# Substitutions in a minibinder against adenylyl-sulfate kinase

Target, adenylyl-sulfate kinase: MSNGFTLWFTGLSGAGKTTIAELVGPELERRGLKVEYLDGDVVRTHLSKGLGFSKEDRDTNIERIGWVASRLSRHGAAVLVSAISPYEETRRKARAMVAEHGTFVEVFVATSVDECARRDVKGLYEKAFSGEIKEFTGVSDPYEEPAEPELRIDTEEHEPAESAEIVLGKLDALGLIPSQVTA

Starting minibinder: GEADRRAELVRQAERHIRELEKYPEDSMAEQKMFALRYAARRVRDLSYPLEEGIEFARDLSEEVNAFLAAQ

Folding the sequences together gives this model.
């Protein structure tokens, strides 16, 4: 069995990372891949308790996720990560860990801060702009856009299902997934 | 059978976590505890292939044992 891969969705809170991942994952499973999900909010709630939102704590969380993703990919998993992951250097560390024994596919979900704030899916942007929430990426804290992502998704031009098809097309072009189920 | 083997893997992961909890501020210990918690959740899921759970648990045990030996 060939080595697996990590599909790493990065972007602002509310950009659409999890929505796209939840459309891609079931299709990968239908094609016979073992899929593992590492959602940053789920990880913080259940697995990485005690971390705040300082750069140091964000970096720690991403490095933990990257390490697990690298080990799962080494054993043939398709790992879907959904995490803001705002700092380029830390995404590079996660990439390096995965790349030792698998393939890292960075997907920049490029929804602007203005569009995320307009959507305000979790109600968090209003609080961040008022100062009620501090250390909020894209408002009071920086987001460093990926310099060379394998894929950039402009969600203002694509419905979630279209975005998922773009991702699946990229994985197919990289030879990471079976083209179609023959039956 | 398979249920007993899955329970053994979970108990192994839990034992490793307890050893690593002796180093609560060490980022390498925290990384490994995170991986062990993830592994335990997946092995409890009966749809998760047992053989992949065994391989992942073996790799994690090697990493944990190397860490503990260095302390």
């Amino acid at each position: 069995m060939s080595n697996g891969f990590t599909l790493w969705f990065t972007g602002l809170s509310g950009a659409g990372k999890t929505t796209i991942a939840e459309l891609v994952g079931p299709e990968l499973e239908r094609r016979g891949l073992k899929v593992e999900y590492l959602d940053g909010d789920v990880v913080r709630t259940h697995l990485s308790k005690g971390l705040g939102f300082s750069k140091e704590d964000r970096d720690t969380n991403i490095e933990r996720i990257g390490w697990v993703a690298s080990r799962l990919s080494r054993h043939g998993a398709a790992v879907l990560v959904s995490a803001i992951s705002p700092y380029e250097e830390t995404r590079r560390k996660a990439r390096a860990m995965v790349a030792e024994h698998g393939t890292f596919v960075e997907v920049f979900v490029a929804t602007s801060v203005d569009e995320c704030a307009r959507r305000d899916v979790k109600g968090l942007y209003e609080k961040a702009f008022s100062g009620e929430i501090k250390e909020f990426t894209g408002v009071s804290d920086p987001y460093e856009e990926p310099a060379e992502p394998e894929l950039r998704i402009d969600t203002e031009e694509h419905e979630p299902a279209e975005s998922a098809e773009i991702v699946l097309g990229k994985l197919d072009a990289l030879g990471l997934i079976p083209s179609q189920v023959t039956a | 059978g398979e249920a007993d083997r899955r329970a053994e893997l979970v108990r192994q992961a839990e034992r490793h976590i307890r050893e690593l909890e002796k180093y609560p501020e060490d980022s390498m210990a925290e990384q490994k505890m995170f991986a062990l918690r993830y592994a335990a959740r997946r092995v409890r899921d009966l749809s998760y292939p047992l053989e992949e759970g065994i391989e992942f648990a073996r790799d994690l045990s090697e990493e944990v044992n190397a860490f503990l030996a260095a302390q």

All structures and outcomes here are computed rather than measured, and real binding may differ.

## 1. p.Tyr38Gln

In the starting design, the first reference, binder Tyr38 on helix 2 hydrogen-bonds to target Glu36 and rests against Leu38, Val68 and Leu72. Is predicted binding diminished in the p.Tyr38Gln variant?

Yes, diminished. The variant has no reliable placement on the target, perhaps because polar glutamine covers that hydrophobic patch poorly.

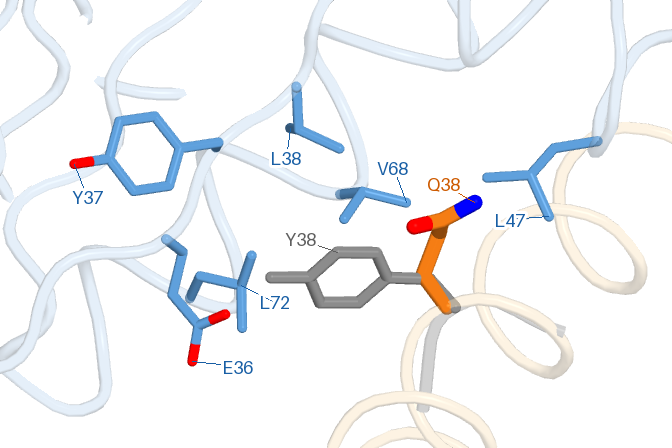
p.Tyr38Gln laid onto the reference pose, with the old side chain gray, the new one orange, and target residues including Glu36, Val68 and Leu72 blue. Throughout, dashed lines are the polar contacts of just the one model drawn; the text follows the consensus of the predictions, so the two can differ.

## 2. p.Phe56Ile

Binder Phe56, on helix 3, lies against target Arg71 and Leu72. Is p.Phe56Ile expected to be favourable or unfavourable for binding?

Unfavourable. The docking is uncertain; a shorter, branched side chain may not replace the ring's broad face.

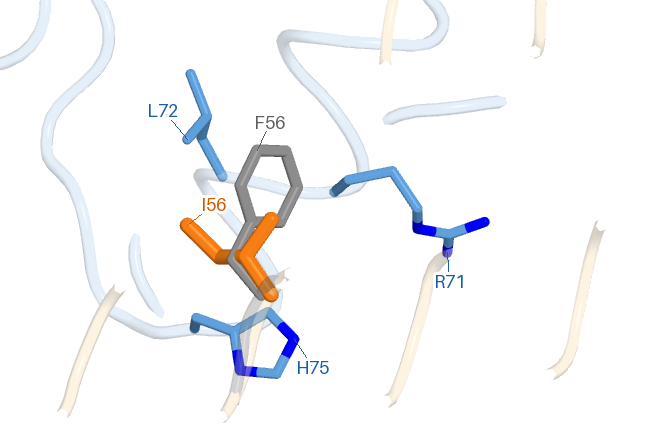
p.Phe56Ile beside target Arg71, Leu72 and His75.

## 3. p.Tyr38Ala

Binder Tyr38 spans target Glu36 and the hydrophobic patch beside it. Would the p.Tyr38Ala variant be predicted to bind better or worse than the reference?

Worse than the reference. No dependable complex emerges, and alanine's methyl group is probably too small to cover the patch.

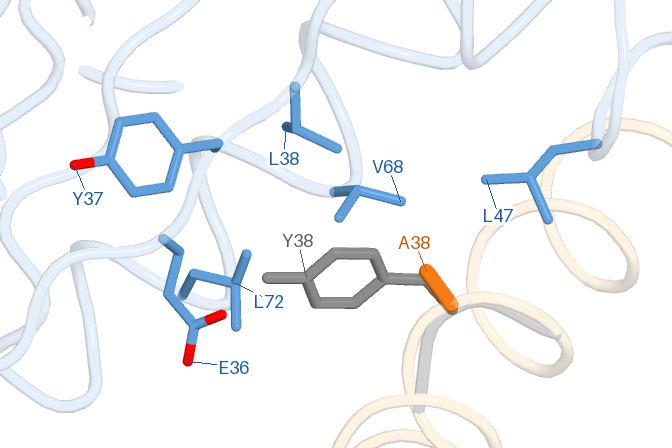
p.Tyr38Ala laid onto the reference pose, near target Glu36, Leu38, Val68 and Leu72.

## 4. p.Asp59Tyr

Binder Asp59, on helix 3, hydrogen-bonds to target His75. Is modelled binding diminished in the p.Asp59Tyr variant?

Yes, diminished. The new contacts cannot be assigned, but a small acid plausibly suits this arginine-bearing target helix better than a bulky, neutral ring.

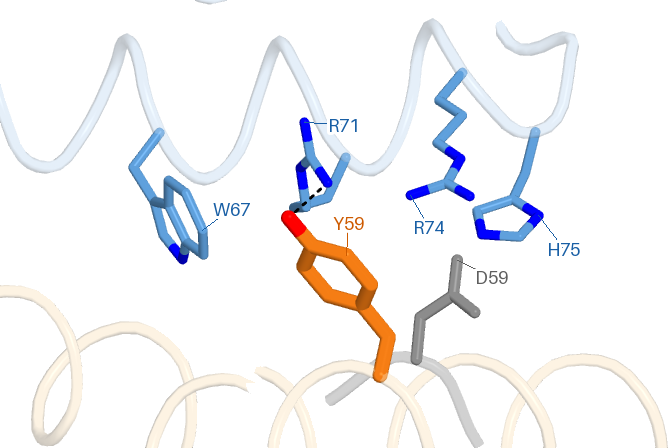
p.Asp59Tyr with target Trp67, Arg71, Arg74 and His75.

## 5. p.Phe34Ile

Binder Phe34, on helix 2, nestles among target Val43, Leu47, Arg64, Ile65 and Val68. Is p.Phe34Ile favourable or unfavourable for predicted binding?

Unfavourable. The binder's position is left in doubt. Isoleucine is also hydrophobic, so the ring's size or shape seems to matter.

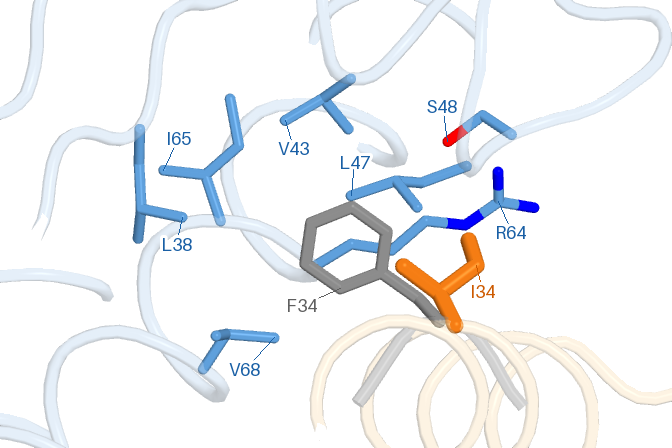
p.Phe34Ile among target Val43, Leu47, Arg64, Ile65 and Val68.

## 6. p.Tyr38His

Binder Tyr38 meets target Glu36, Leu38, Val68 and Leu72. Would p.Tyr38His, with its smaller ring, be expected to bind better or worse than the reference?

Worse, with no trustworthy arrangement of the chains. A ring that can hydrogen-bond is apparently not enough, and histidine may be too polar. The starting design remains the reference.

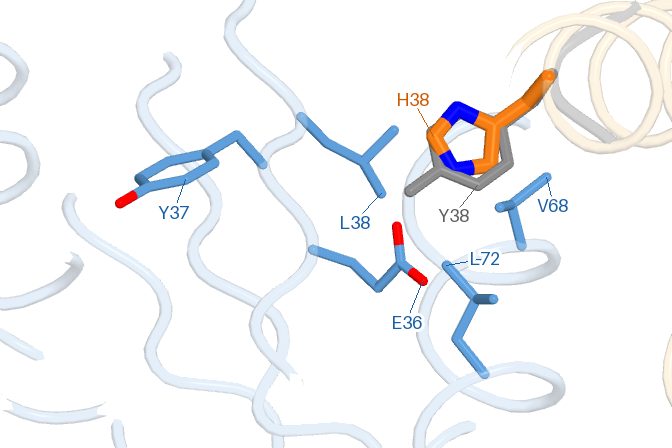
p.Tyr38His laid onto the reference pose, near target Glu36, Leu38, Val68 and Leu72.

## 7. p.Arg42Tyr

Binder Arg42, on helix 2, forms a salt bridge with target Glu36. Is predicted binding diminished in the p.Arg42Tyr variant?

No; it is greatly enhanced, and this variant becomes the reference. Tyr42 hydrogen-bonds to target Glu36 and lies against it, Lys34, Leu72 and Ala77. The ring probably helps by burying more surface while keeping a polar link.

The binder also shifts. Its Arg41 and Asp45 gain salt bridges with target Glu36 and Lys34 respectively, and its Tyr48 hydrogen-bonds to the backbone of target His75. Lost are the salt bridge from binder Glu30 to target Arg64, the hydrogen bond from Gln31 to target Trp67, and Phe34's contact with target Val43.

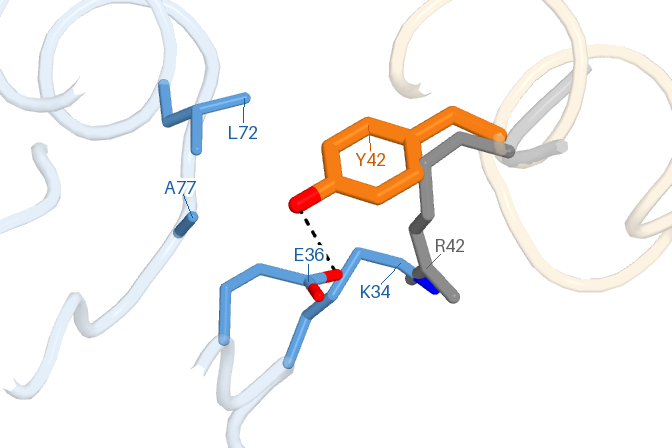
p.Arg42Tyr, with the old binder laid onto the new pose, beside target Lys34, Glu36, Leu72 and Ala77.

## 8. p.Ser27Gln

Binder Ser27, on helix 2, only grazes target Arg64. Is p.Ser27Gln predicted to be favourable or unfavourable for binding?

Strongly unfavourable. The complex cannot be placed reliably, and serine's slight contact does not explain so large a loss.

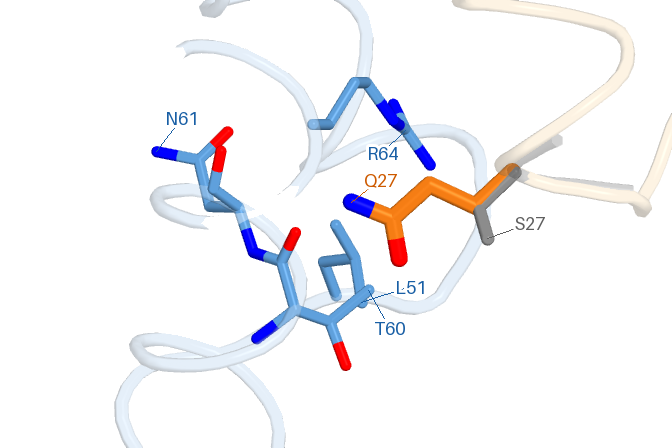
p.Ser27Gln laid onto the reference pose, near target Leu51, Thr60, Asn61 and Arg64.

## 9. p.Glu52Arg

Binder Glu52, on helix 3, touches target Met1. Would the p.Glu52Arg variant be expected to bind better or worse than the reference?

Far worse, with no convincing docking. The charge reversal may be poorly accommodated in this particular reference, though the Met1 contact does not show why.

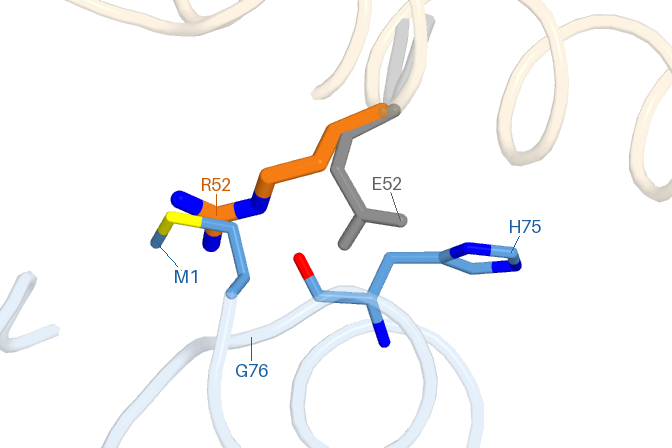
p.Glu52Arg laid onto the reference pose, near target Met1, His75 and Gly76.

## 10. p.Phe56Glu

Binder Phe56 now rests against target Arg71, Leu72 and His75. Is computed binding diminished in the p.Phe56Glu variant?

Yes, greatly diminished, and the interface is unresolved. Despite the nearby arginine, a carboxylate probably cannot replace a ring against Leu72. Together with p.Phe56Ile, this suggests a need for a large aromatic side chain.

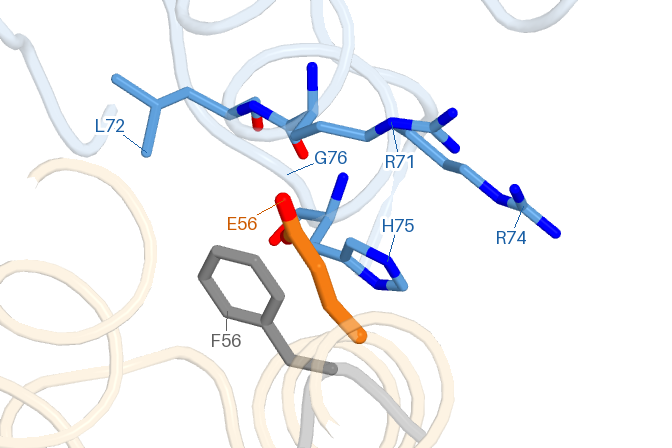
p.Phe56Glu laid onto the reference pose, near target Arg71, Leu72 and His75.

## 11. p.Pro49Leu

Binder Pro49, in the loop before helix 3, contacts target Met1. Is p.Pro49Leu favourable or unfavourable for modelled binding?

Strongly unfavourable. No clear binding mode appears. Proline restricts the backbone, so it may hold the loop in shape for neighbouring Tyr48.

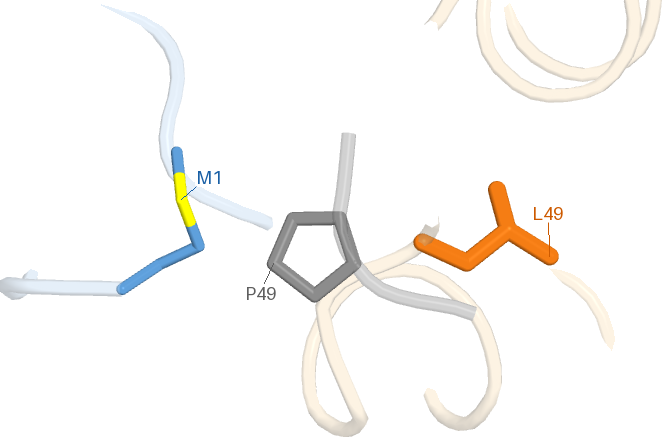
p.Pro49Leu laid onto the reference pose, beside target Met1.

## 12. p.Tyr38Ile

In the current reference, binder Tyr38 touches target Glu36 and Leu72 without its original hydrogen bond. Would the p.Tyr38Ile variant be predicted to bind better or worse?

Far better, and it becomes the reference. Ile38 touches the same residues, while binder Pro49 loses contact with target Met1, and Phe56 with target Arg71. With binder Arg41 and Tyr42 engaging Glu36, a compact hydrophobic side chain may fit more comfortably. Glutamine, alanine and histidine offer less hydrophobic bulk, although their variants lack Tyr42, so the comparison is indirect.

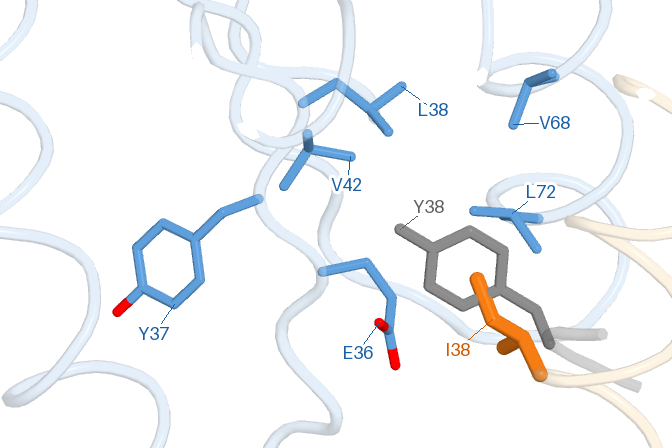
p.Tyr38Ile with target Glu36, Leu38, Val68 and Leu72.

## 13. p.Tyr48His

Binder Tyr48, in the loop, leans on target Lys34 and hydrogen-bonds to the backbone of His75. Is predicted binding diminished in the p.Tyr48His variant?

Yes, greatly diminished. The placement becomes unreliable; histidine may be too short to reach both partners.

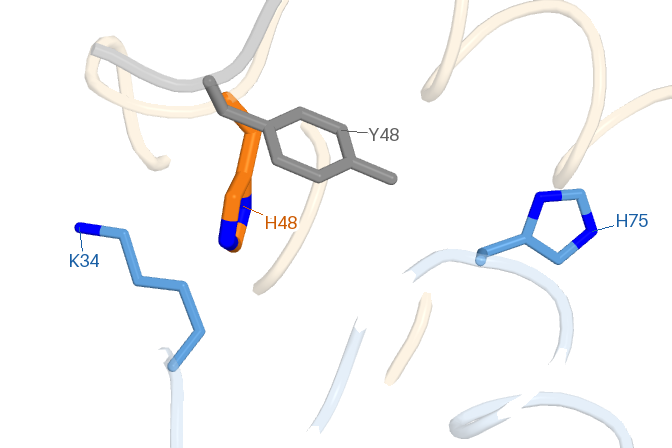
p.Tyr48His with target Lys34 and His75.

## 14. p.Glu52Arg alongside Ile38

Binder Glu52 now lies against target His75 and hydrogen-bonds to it. In this setting, is p.Glu52Arg expected to be favourable or unfavourable for binding?

Neither; it looks neutral, and Glu52 stays. Arg52 hydrogen-bonds to the backbones of target Met1, Ser2 and Arg74 and touches Met1 and His75, while binder Tyr48 gains contact with Met1. These contacts may offset the lost bond. The contrast with variant 9 suggests that a substitution's effect depends on the rest of the binder.

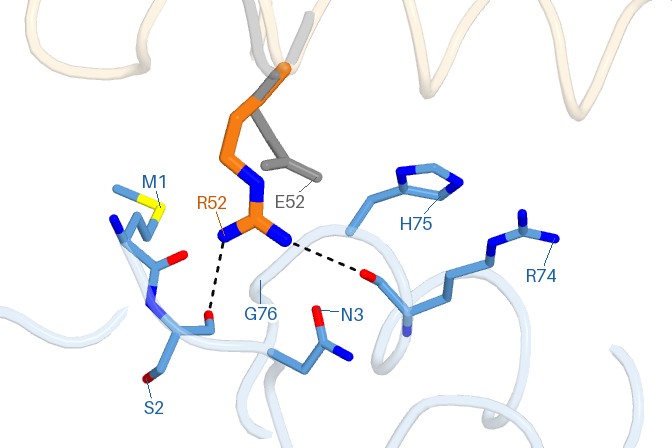
p.Glu52Arg with target Met1, Ser2, Arg74 and His75.

## 15. p.Lys32Ile

Binder Lys32, on helix 2, lies against target Trp67. Would the p.Lys32Ile variant be predicted to bind better or worse than the reference?

Better, and it becomes the reference. Ile32 keeps that contact, binder Met28 also reaches Trp67, and Gln31 gains contacts with target Leu47 and Arg64. Binder Ser27 loses a hydrogen bond to target Arg64, and Glu30 a salt bridge with target Lys49. More nonpolar cover around the tryptophan probably outweighs these losses.

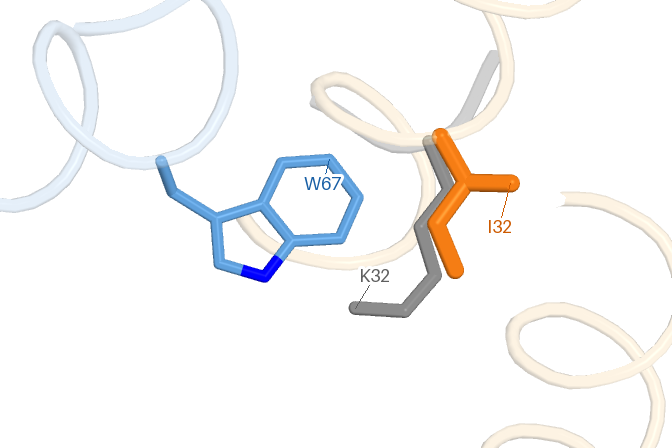
p.Lys32Ile beside target Trp67.

## 16. p.Gln31Met

Binder Gln31, on helix 2, sits among target Leu47, Arg64, Trp67 and Val68. Is modelled binding diminished in the p.Gln31Met variant?

No, it is about the same, and Gln31 stays. Met31 touches the same residues, suggesting that size matters more here than polarity.

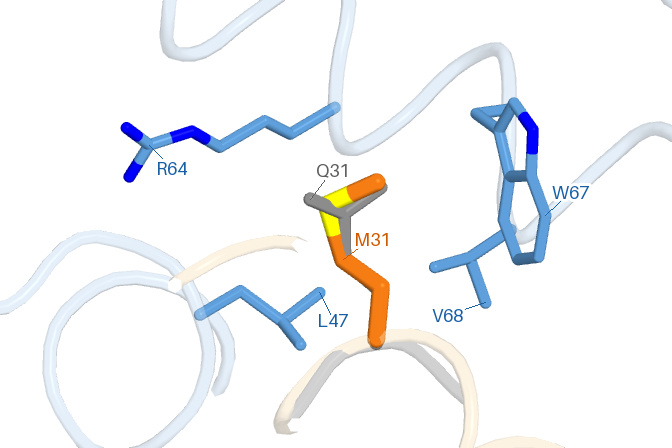
p.Gln31Met among target Leu47, Arg64, Trp67 and Val68.

## What does this target want from a binder?

Variant 15 is the best design overall. It carries p.Lys32Ile, p.Tyr38Ile and p.Arg42Tyr, has a confidently modelled interface, and is predicted to bind far better than the starting design.

Final sequence: GEADRRAELVRQAERHIRELEKYPEDSMAEQIMFALRIAARYVRDLSYPLEEGIEFARDLSEEVNAFLAAQ

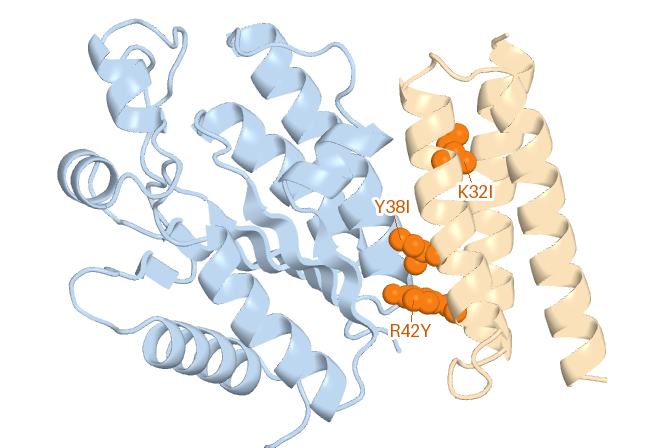
The final complex, with the target pale blue, the binder pale orange, and side chains that differ from the start as orange spheres.

The predictions favour a hydrophobic face on binder helix 2: Ile32 against target Trp67, aromatic Phe34 against target Leu38, Val42, His46 and Val68, and compact Ile38 against target Leu72. Beside these, they favour tyrosines that both cover surface and hydrogen-bond, Tyr42 to target Glu36 and Tyr48 to the backbone of target His75. Salt bridges from binder Arg41 to target Glu36 and from Asp45 to target Lys34 accompany them. On helix 3, they favour aromatic Phe56 against target Leu72 and His75, and acidic Asp59 by target Arg74 and His75.

They disfavour glutamine, histidine or alanine at binder position 38, loss of the ring at 34 or 56, a shorter ring at 48, and tyrosine at 59. Ser27 and Pro49 look worth keeping despite their modest contacts. Position 31 accepts glutamine or methionine, while arginine at 52 is tolerated only in the variant that also carries Ile38.